The target was an acyl carrier protein from Oxalobacteraceae.

Target sequence, possibly a single domain: MQLANIKERIATCLEKNLDTDRQKLLSDTPFTDLDYDSLTMAEIIFMLEDEFNVKFDNVSSNDYPTNLTDLAKQIQQLLPSGAEVSTASTVPVGTMLQPGAQQC

Starting antibody Fv, numbered sequentially along each chain: VH: QVQLVQSGAEVKKPGASVKVSCKASGYIIKNHPMHWVRQAPGQGLEWIGEFDPFFNEPNYNEKFKSKATMTVDTSTNTAYMELSSLRSEDTAVYYCASLFLMRDGSIYVYWGQGTLVTVSS VL: DIQMTQSPSSLSASVGDRVTITCSASSSVDRLYWYQQKPGKAPKLLIYDTTSLQSGVPSRFSGSGSGTDYTFTISSLQPEDIATYYCQQFESLPRTFGQGTKVEIK

The predicted pose of the binder on its target:
């Protein structure tokens, strides 16, 4: 999947679920300047794992994403090769998340 | 099962330093925010700071920024808080607390048993 | 810093009474937690995100509010509810606590 498509999907997800300006995200404003703390970042990680069907393994990494592009690059590295493109709205429609879990 | 075990009580003189340890078991300590809270005798709870596992850095309450130093040692699964230039008003019970955000949005907070630090001449 | 002001600072009520504690923030917050602390013990989380009961917490405890004004309620006070109760805002840094409310049984 192309990096630009991943960035747009993340931006849509975060705009919908957080009070964040899409253009600030797309301009790579550091997450700390958006007042995102570690709790917010954990929520974002859970949302994006569900959105992209990936699993972050960030226990031993020192390369935490600081902005949208860094986050999108990490997701791109976790996606299966062959970059199969699907709209998230069509594939996971029949899957119900718990109330209180954030959805893109 | 998650457990936090803190180091024992300390008696210090003004001007000394103390290092409180908080050993975690049942989980990997740096995967969850570690908070430090103090409570002076007969007083309320006061937030000192947190170690942010995502950005791998501490966030201090400004009141404590020159007093406290928080670190995490992943090899021993232990958090530390060092208090410098101790004064009598630093006499308190110091707690560590680990905050867990679950995938369903629920929150759990696990507390250490507390460490009494007494500062007296 | 967001200041959290609890009211009252202490109260005494009979078993079965409805108890209400308020917490006012100096500016708007979205994440408010309520803790119970018994003498000599670490605090225990009762309510997270304003209204959500922690697992194993009795249904007589509830939280409500939005913006700057929050309420914690014990619908029918029990002897084991003797404790000090704290609100904490968990939306912004620093994570400020209220001063606490000591609840006693008369």
């Amino acid at each position: 999947m192309q990096l630009a498509n991943i960035k747009e999907r993340i931006a849509t997800c975060l705009e919908k679920n957080l009070d964040t300006d899409r253009q600030k995200l797309l301009s790579d404003t550091p997450f700390t300047d958006l007042d995102y703390d570690s709790l917010t970042m954990a929520e974002i990680i859970f949302m994006l794992e569900d959105e992209f069907n990936v699993k972050f393994d960030n226990v031993s990494s020192n390369d935490y994403p600081t902005n949208l592009t860094d986050l999108a690059k990490q997701i791109q590295q976790l996606l299966p090769s062959g970059a199969e493109v699907s709209t998230a709205s069509t594939v996971p429609v029949g899957t119900m998340l718990q109330p209180g879990a954030q959805q893109c | 099962q998650v457990q936090l075990v803190q180091s024992g009580a300390e008696v210090k003189k003004p001007g000394a330093s103390v290092k409180v340890s908080c050993k975690a078991s049942g989980y990997i300590i740096k995967n969850h925010p570690m908070h430090w809270v103090r409570q002076a005798p007969g007083q309320g709870l006061e937030w000192i700071g947190e170690f942010d596992p995502f950005f791998n850095e501490p966030n201090y309450n400004e009141k404590f920024k020159s007093k406290a130093t928080m670190t995490v040692d992943t090899s021993t699964n232990t958090a530390y808080m060092e208090l410098s230039s101790l004064r009598s008003e630093d006499t308190a019970v110091y707690y560590c607390a680990s905050l867990f955000l679950m995938r369903d949005g629920s929150i759990y907070v696990y507390w250490g048993q507390g460490t009494l630090v007494t500062v007296s001449s | 810093d967001i200041q959290m002001t609890q009211s009252p600072s202490s109260l005494s009520a009979s078993v079965g009474d409805r108890v209400t504690i308020t917490c006012s923030a100096s500016s708007s917050v979205d994440r408010l937690y309520w803790y119970q602390q018994k003498p000599g013990k670490a605090p225990k989380l009762l309510i997270y995100d304003t209204t959500s009961l922690q697992s194993g917490v009795p249904s007589r405890f509830s939280g409500s509010g939005s913006g700057t004004d929050y309420t914690f309620t014990i619908s029918s006070l029990q002897p084991e509810d003797i404790a000090t109760y704290y609100c904490q805002q968990f939306e912004s840094l620093p994570r400020t606590f209220g001063q606490g409310t000591k609840v006693e049984i008369k």

All structures and effects described here were predicted by computation and assessed at the binding interface, not measured.

## Trial 1

Heavy Asn31 to Pro, Pro53 to Met, Phe54 to Arg and Asp104 to Glu gave a design expected to be a much weaker binder than the start. It could not be placed reliably on the target. Heavy Phe54 had rested against target Ser38, Met41 and Tyr64, so putting a charge on this largely nonpolar patch was a plausible cause, though the substitutions were not separated.

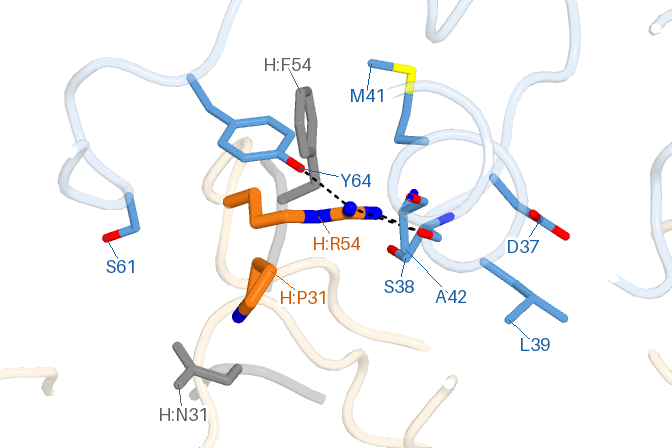
Heavy Phe54 to Arg and Asn31 to Pro near target Ser38, Met41 and Tyr64, with old side chains gray, new ones orange and target residues blue. Each close-up shows one of several predicted models, with close polar atoms joined by dashes; the discussion ignores those that don't recur across predictions.

## Trial 2

With heavy Phe54 to Asp and Leu101 to Ile, a much weaker binder was again expected. No dependable binding position emerged. Aspartate offered little to replace the aromatic ring. Heavy Leu101 had nestled among target Leu39, Ala42, Glu43 and Phe46, where isoleucine, which branches nearer the backbone, may have fitted poorly.

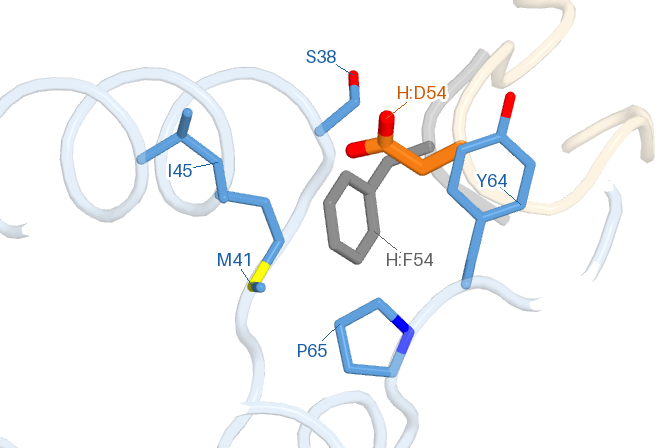
Heavy Phe54 to Asp, overlaid on the earlier pose, near target Ser38, Met41 and Tyr64.

## Trial 3

Heavy Phe55 to Ser, with light Phe90 to Thr and Arg95 to Lys, was expected to leave binding about unchanged. Heavy Phe55 had covered target Phe31, Thr32 and Met41, whereas serine only grazed Thr32. The light substitutions gave up contact with target Leu39 and a salt bridge to Asp37. New hydrogen bonds from heavy Asp52 to target Ser38 may have compensated. The start remained the running best.

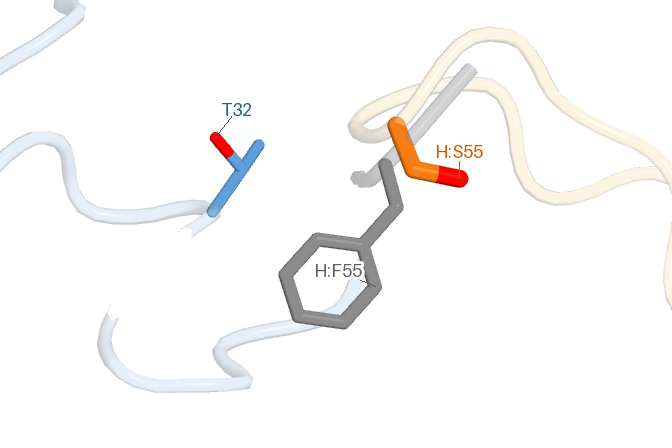
Heavy Phe55 to Ser beside target Thr32, with the old binder overlaid on the new pose.

## Trial 4

Heavy Leu101 to Ile and Ile107 to Leu, plus light Arg31 to Tyr, made for a much weaker expected binder. Its placement was uncertain. All three original residues had reached target Leu39, heavy Ile107 only faintly. Light Arg31 had also formed a salt bridge with target Glu43, which an uncharged tyrosine could not reproduce.

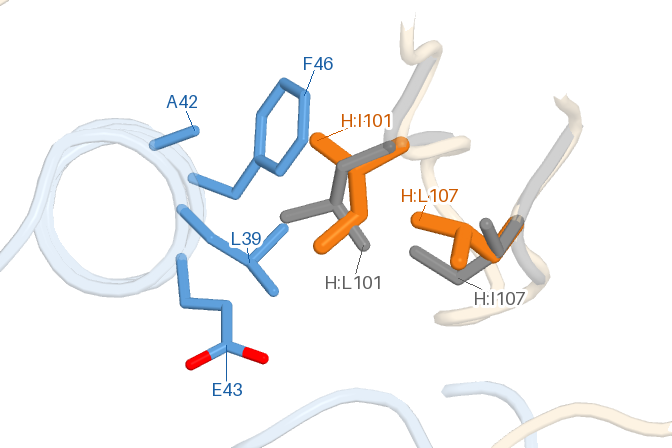
Heavy Leu101 to Ile and Ile107 to Leu, overlaid on the earlier pose, near target Leu39, Ala42, Glu43 and Phe46.

## Trial 5

After heavy Leu101 to Ser and light Arg95 to Ser, the design was expected to bind much more weakly. The modelling settled on no credible complex. Serine was probably too small and polar to cover target Leu39 and Phe46, and it lacked the charge to pair with target Asp37.

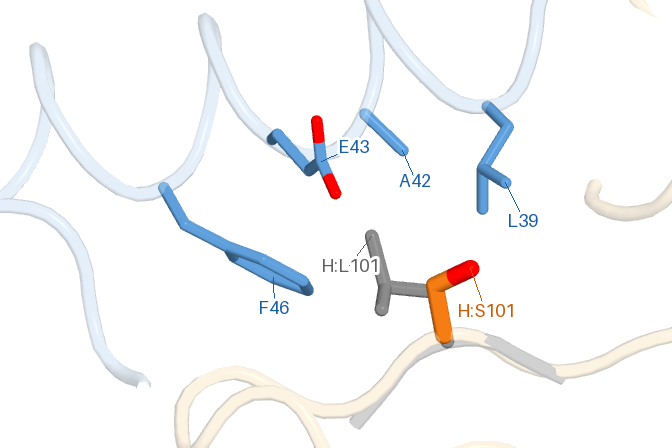
Heavy Leu101 to Ser, overlaid on the earlier pose, near target Leu39, Ala42, Glu43 and Phe46.

## Trial 6

Heavy Ile28 to Val, Pro53 to Phe and Asp104 to Ile, together with light Arg31 to Asn, yielded a design expected to be a weaker binder. Its position on the target was unresolved. Losing the salt bridge from light Arg31 to target Glu43 may have mattered, as may replacing heavy Pro53, which can constrain a loop, with a bulky ring.

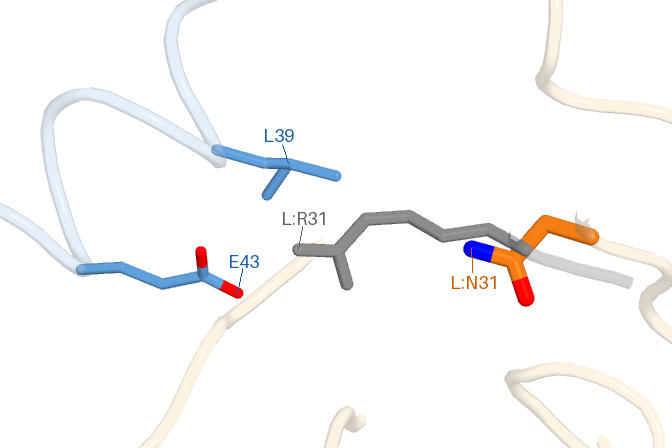
Light Arg31 to Asn near target Leu39 and Glu43.

## Trial 7

The combination of heavy Lys30 to Tyr, Asn56 to Arg and Glu57 to His was expected to be a stronger binder, and became the running best. The antibody shifted on the target. Where heavy Lys30 had only skimmed the surface, tyrosine lay against target Phe56 and hydrogen-bonded to Gln74. Heavy positions 56 and 57 had made no lasting contact; now arginine reached target Tyr64 and the Ser61 backbone, and histidine met Thr32. The gain probably came from putting these little-used positions to work.

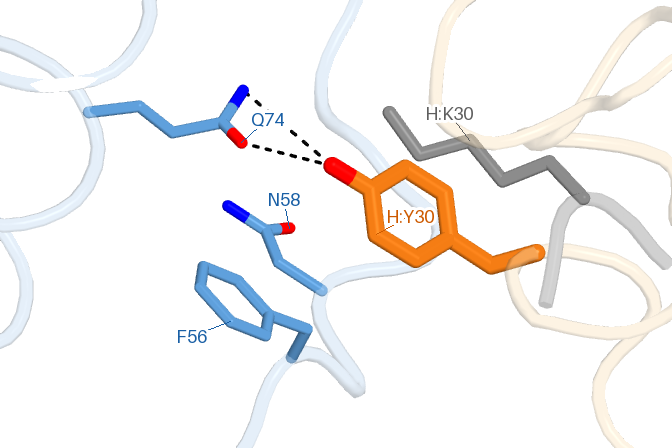
Heavy Lys30 to Tyr near target Phe56, Asn58 and Gln74, with the old binder overlaid on the new pose.

## Trial 8

Heavy Glu50 to Arg and Asp52 to Gly produced a design expected to be a much weaker binder than the running best. It found no convincing position. Heavy Glu50 had hydrogen-bonded to both the side chain and backbone of target Ser38. Arginine, a donor rather than an acceptor, probably could not take over that role, while glycine may have loosened the loop.

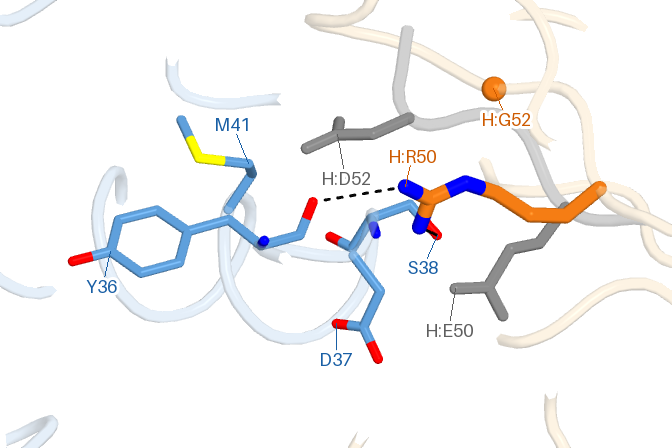
Heavy Glu50 to Arg and Asp52 to Gly near target Asp37, Ser38 and Met41.

## Trial 9

For heavy Glu50 to Tyr, Asp52 to Glu and Arg103 to Lys, the expectation was a much weaker binder. The complex was too uncertain to show new contacts. The carboxylate that had held target Ser38 was again removed. Heavy Arg103 had lain against target Phe46 while pairing with Glu49 and Asp50, a task that may suit its broad, flat guanidinium group better than lysine's compact amine.

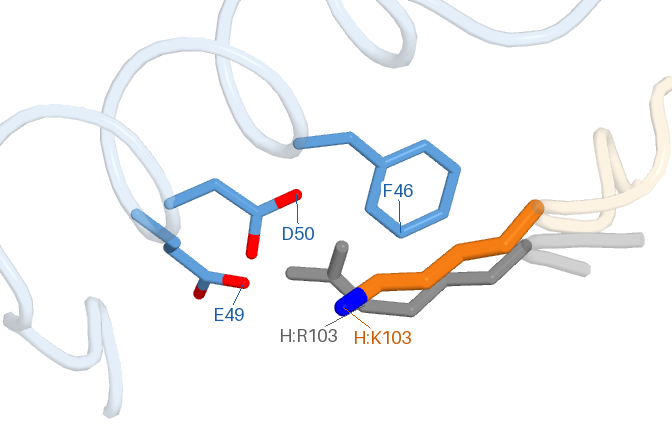
Heavy Arg103 to Lys near target Phe46, Glu49 and Asp50.

## Trial 10

Heavy Asn31 to Tyr and His57 to Asp were together expected to make a weaker binder. The tyrosine exchanged a hydrogen bond to the target Phe56 backbone for contacts with Asn58, Val59 and Ser60, while the aspartate let go of target Thr32. As the antibody moved, heavy Phe54 left target Ile45 and Leu71. The new loop contacts apparently did not repay these losses.

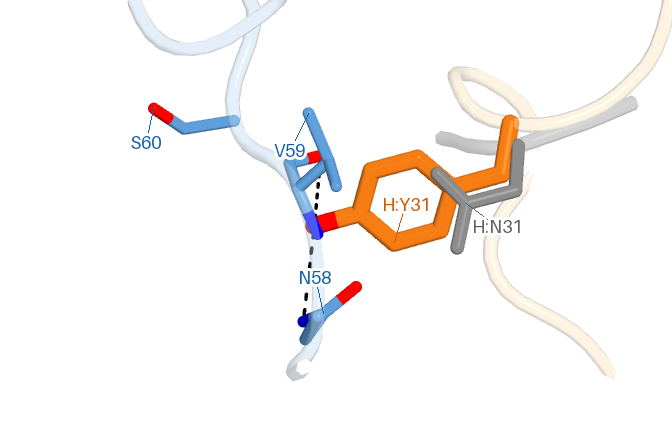
Heavy Asn31 to Tyr near target Asn58, Val59 and Ser60, with the old binder overlaid on the new pose.

## Trial 11

With heavy Asp52 to Leu and Met102 to Glu, the design was expected to be a stronger binder, and both substitutions were carried forward. Leucine settled against target Met41, which aspartate had only brushed, and heavy His57 joined it there. Heavy position 102 stayed marginal to target Phe46. Replacing a charge beside methionine with a nonpolar side chain was the likelier explanation, although it was not tested alone.

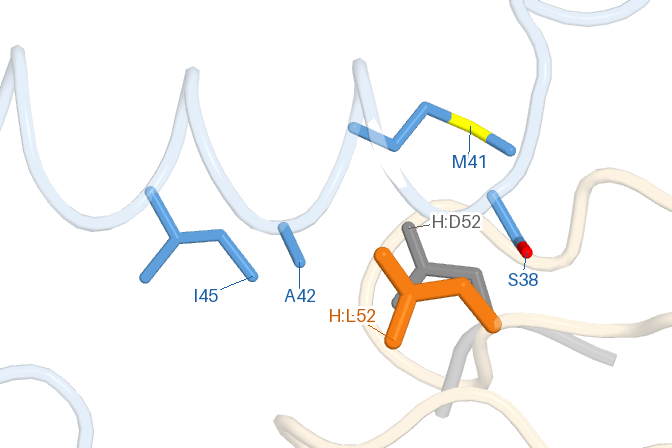
Heavy Asp52 to Leu near target Ser38, Met41, Ala42 and Ile45.

## Trial 12

Heavy Ile29 to Ser and Pro33 to Ile, with light Thr50 to Ala and Leu93 to Pro, gave an expected stronger binder and a new running best. Heavy Ile33 kept proline's contact with target Ser38 and traded Ala42 for the larger, hydrophobic Leu39. Heavy Tyr30 gained contact with target Ile45 and a hydrogen bond to Glu49. Either development may have helped. Heavy position 29 and light position 50 stayed off the target, and light Pro93 had less contact with target Asp37 than leucine had.

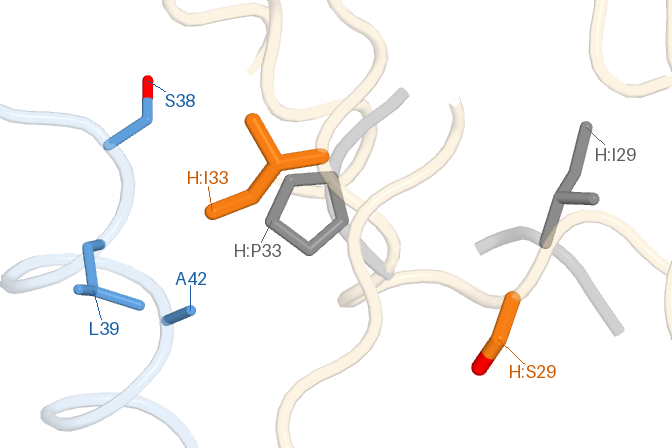
Heavy Pro33 to Ile and Ile29 to Ser, shown with target Ser38, Leu39 and Ala42.

## Trial 13

Heavy Tyr30 to Ala and Leu101 to Glu left a design expected to be a weaker binder. Alanine retained target Phe56 but lost Ile45, Asp57, Tyr64 and the hydrogen bond to Glu49. The new glutamate no longer covered target Leu39 and Phe46, and sat close to the like-charged Glu43. Lost packing and repulsion probably both contributed.

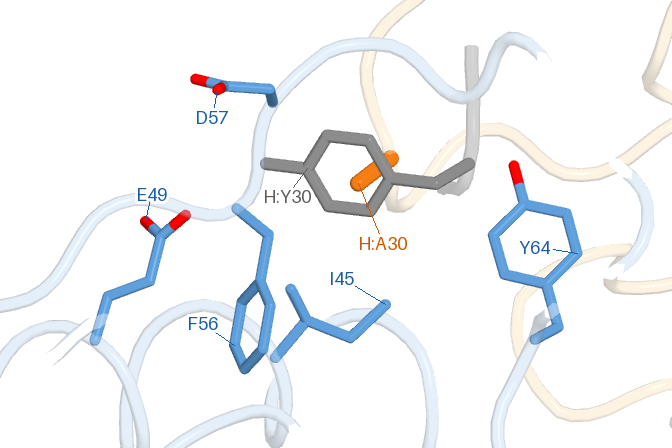
Heavy Tyr30 to Ala near target Ile45, Glu49, Phe56, Asp57 and Tyr64.

## Trial 14

A design with heavy Glu102 to Tyr and Ser106 to Arg, plus light Arg95 to Lys, was expected to be a stronger binder and became the running best. The substituted residues' contacts did not explain this: heavy Tyr102 still only grazed target Phe46, heavy Arg106 stayed clear, and light Lys95 kept the salt bridge to target Asp37. Elsewhere, heavy Asn31 gained a hydrogen bond to the target Ala42 backbone and heavy Phe55 reached target Leu71. A more positive charge may also have suited this acidic surface.

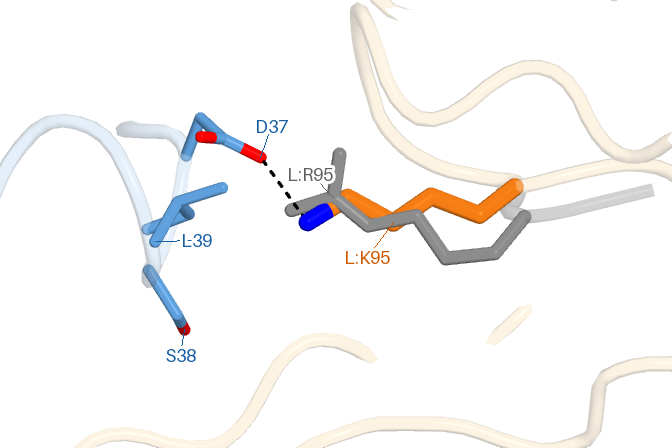
Light Arg95 to Lys near target Asp37, Ser38 and Leu39.

## Trial 15

Heavy Asn31 to Gln, alongside light Glu91 to Ser, Pro93 to Gln and Lys95 to Pro, was expected to give a much weaker binder. The longer glutamine met target Phe46 but abandoned Ile45 and Ala42, including the backbone hydrogen bond. All three light positions lost touch with target Asp37, and the salt bridge disappeared. Losses on both chains probably added up.

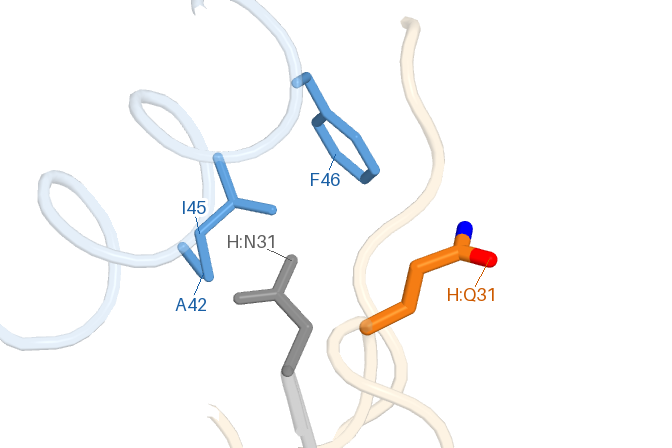
Heavy Asn31 to Gln near target Ala42, Ile45 and Phe46.

## Trial 16

A much weaker binder was expected from heavy Tyr27 to Trp, Leu52 to Pro and Phe54 to Val. Heavy Phe54 had come to sit among target Ile45, Phe56, Tyr64, Pro65 and Leu71, whereas valine reached only Val59 and Tyr64. Proline lost target Met41, and heavy position 27 remained outside the interface. The smaller side chains likely left this hydrophobic region underfilled.

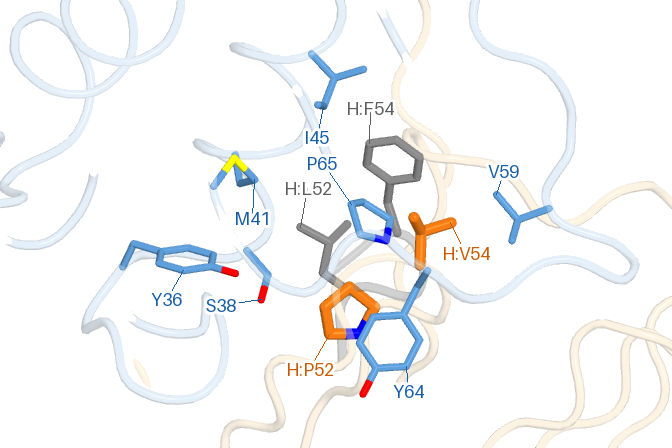
Heavy Phe54 to Val and Leu52 to Pro near target Met41, Ile45, Val59, Tyr64 and Pro65.

## Trial 17

Heavy Arg56 to Asn and His57 to Asp, with light Lys95 to Arg, resulted in a much weaker expected binder. Asparagine still engaged target Tyr64 but lost the hydrogen bonds to Thr32 and to the Ser61 and Tyr64 backbones. Aspartate hydrogen-bonded to target Tyr36 but gave up histidine's packing there and its bond to the Leu34 backbone. Light Arg95 kept its salt bridge and added a bond to target Ser38, making the heavy substitutions the likelier cause.

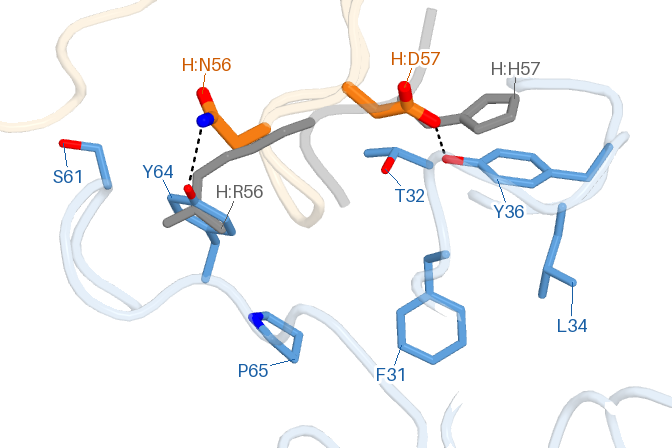
Heavy Arg56 to Asn and His57 to Asp near target Thr32, Leu34, Tyr36, Ser61 and Tyr64.

## Trial 18

With heavy Arg56 to Lys and Leu101 to Phe, and light Ser92 to Arg, the design was expected to be a weaker binder. Lysine held on to target Tyr64, but the hydrogen bonds to Ser61 and Thr32 were gone, suggesting that charge alone could not replace arginine. Phenylalanine kept target Leu39, Ala42 and Phe46 but lost Glu43. Light position 92 remained at the fringe of target Asp37.

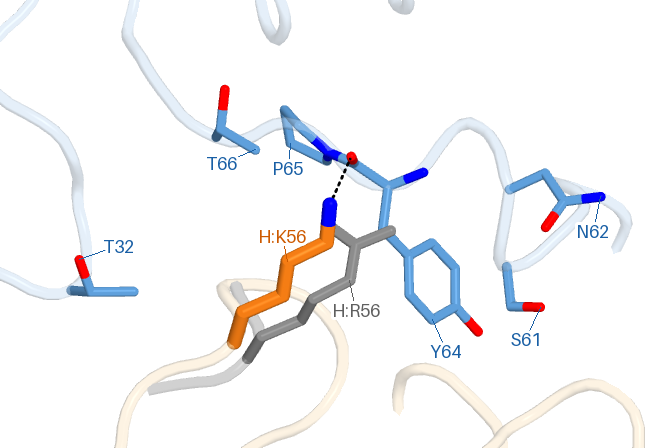
Heavy Arg56 to Lys near target Thr32, Ser61 and Tyr64.

## What the predictions favored

The best design came from trial 14 and also carried the substitutions of trials 7, 11 and 12. Its interface was modelled with confidence, and it was expected to be a much stronger binder than the start.

Final sequence: VH: QVQLVQSGAEVKKPGASVKVSCKASGYISYNHIMHWVRQAPGQGLEWIGEFLPFFRHPNYNEKFKSKATMTVDTSTNTAYMELSSLRSEDTAVYYCASLFLYRDGRIYVYWGQGTLVTVSS VL: DIQMTQSPSSLSASVGDRVTITCSASSSVDRLYWYQQKPGKAPKLLIYDATSLQSGVPSRFSGSGSGTDYTFTISSLQPEDIATYYCQQFESPPKTFGQGTKVEIK

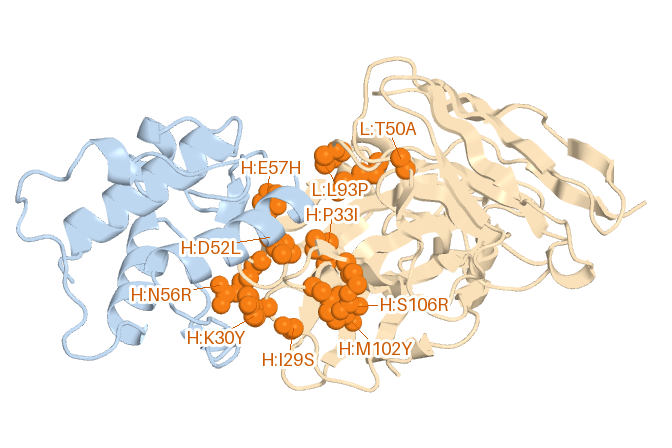
The final complex, with the target pale blue, the binder pale orange and side chains that differ from the start as orange spheres.

The predictions favored large nonpolar side chains over the target region around Met41, Ile45, Phe56, Tyr64, Pro65 and Leu71: heavy Tyr30, Leu52, Phe54 and Phe55, although Phe55 was replaced early without net loss. Around target Leu39, they favored heavy Ile33 and Leu101, with every design that replaced Leu101 faring worse.

They also favored positive charges facing the target's acids: heavy Arg103 at Glu49 and Asp50, light Arg31 at Glu43, and lysine or arginine at light position 95 beside Asp37. Hydrogen bonds completed the fit, from heavy Asn31 to the target Ala42 backbone, heavy Glu50 to target Ser38, and heavy Arg56 and His57 to the backbone around target Tyr64 and Leu34.

Because substitutions came in groups, these preferences remained inferences. The changes to avoid, by prediction, were shrinking heavy Tyr30, shrinking or charging heavy Phe54, placing an acid at heavy position 57 or 101, and removing the hydrogen-bonding groups of heavy Glu50 or Arg56.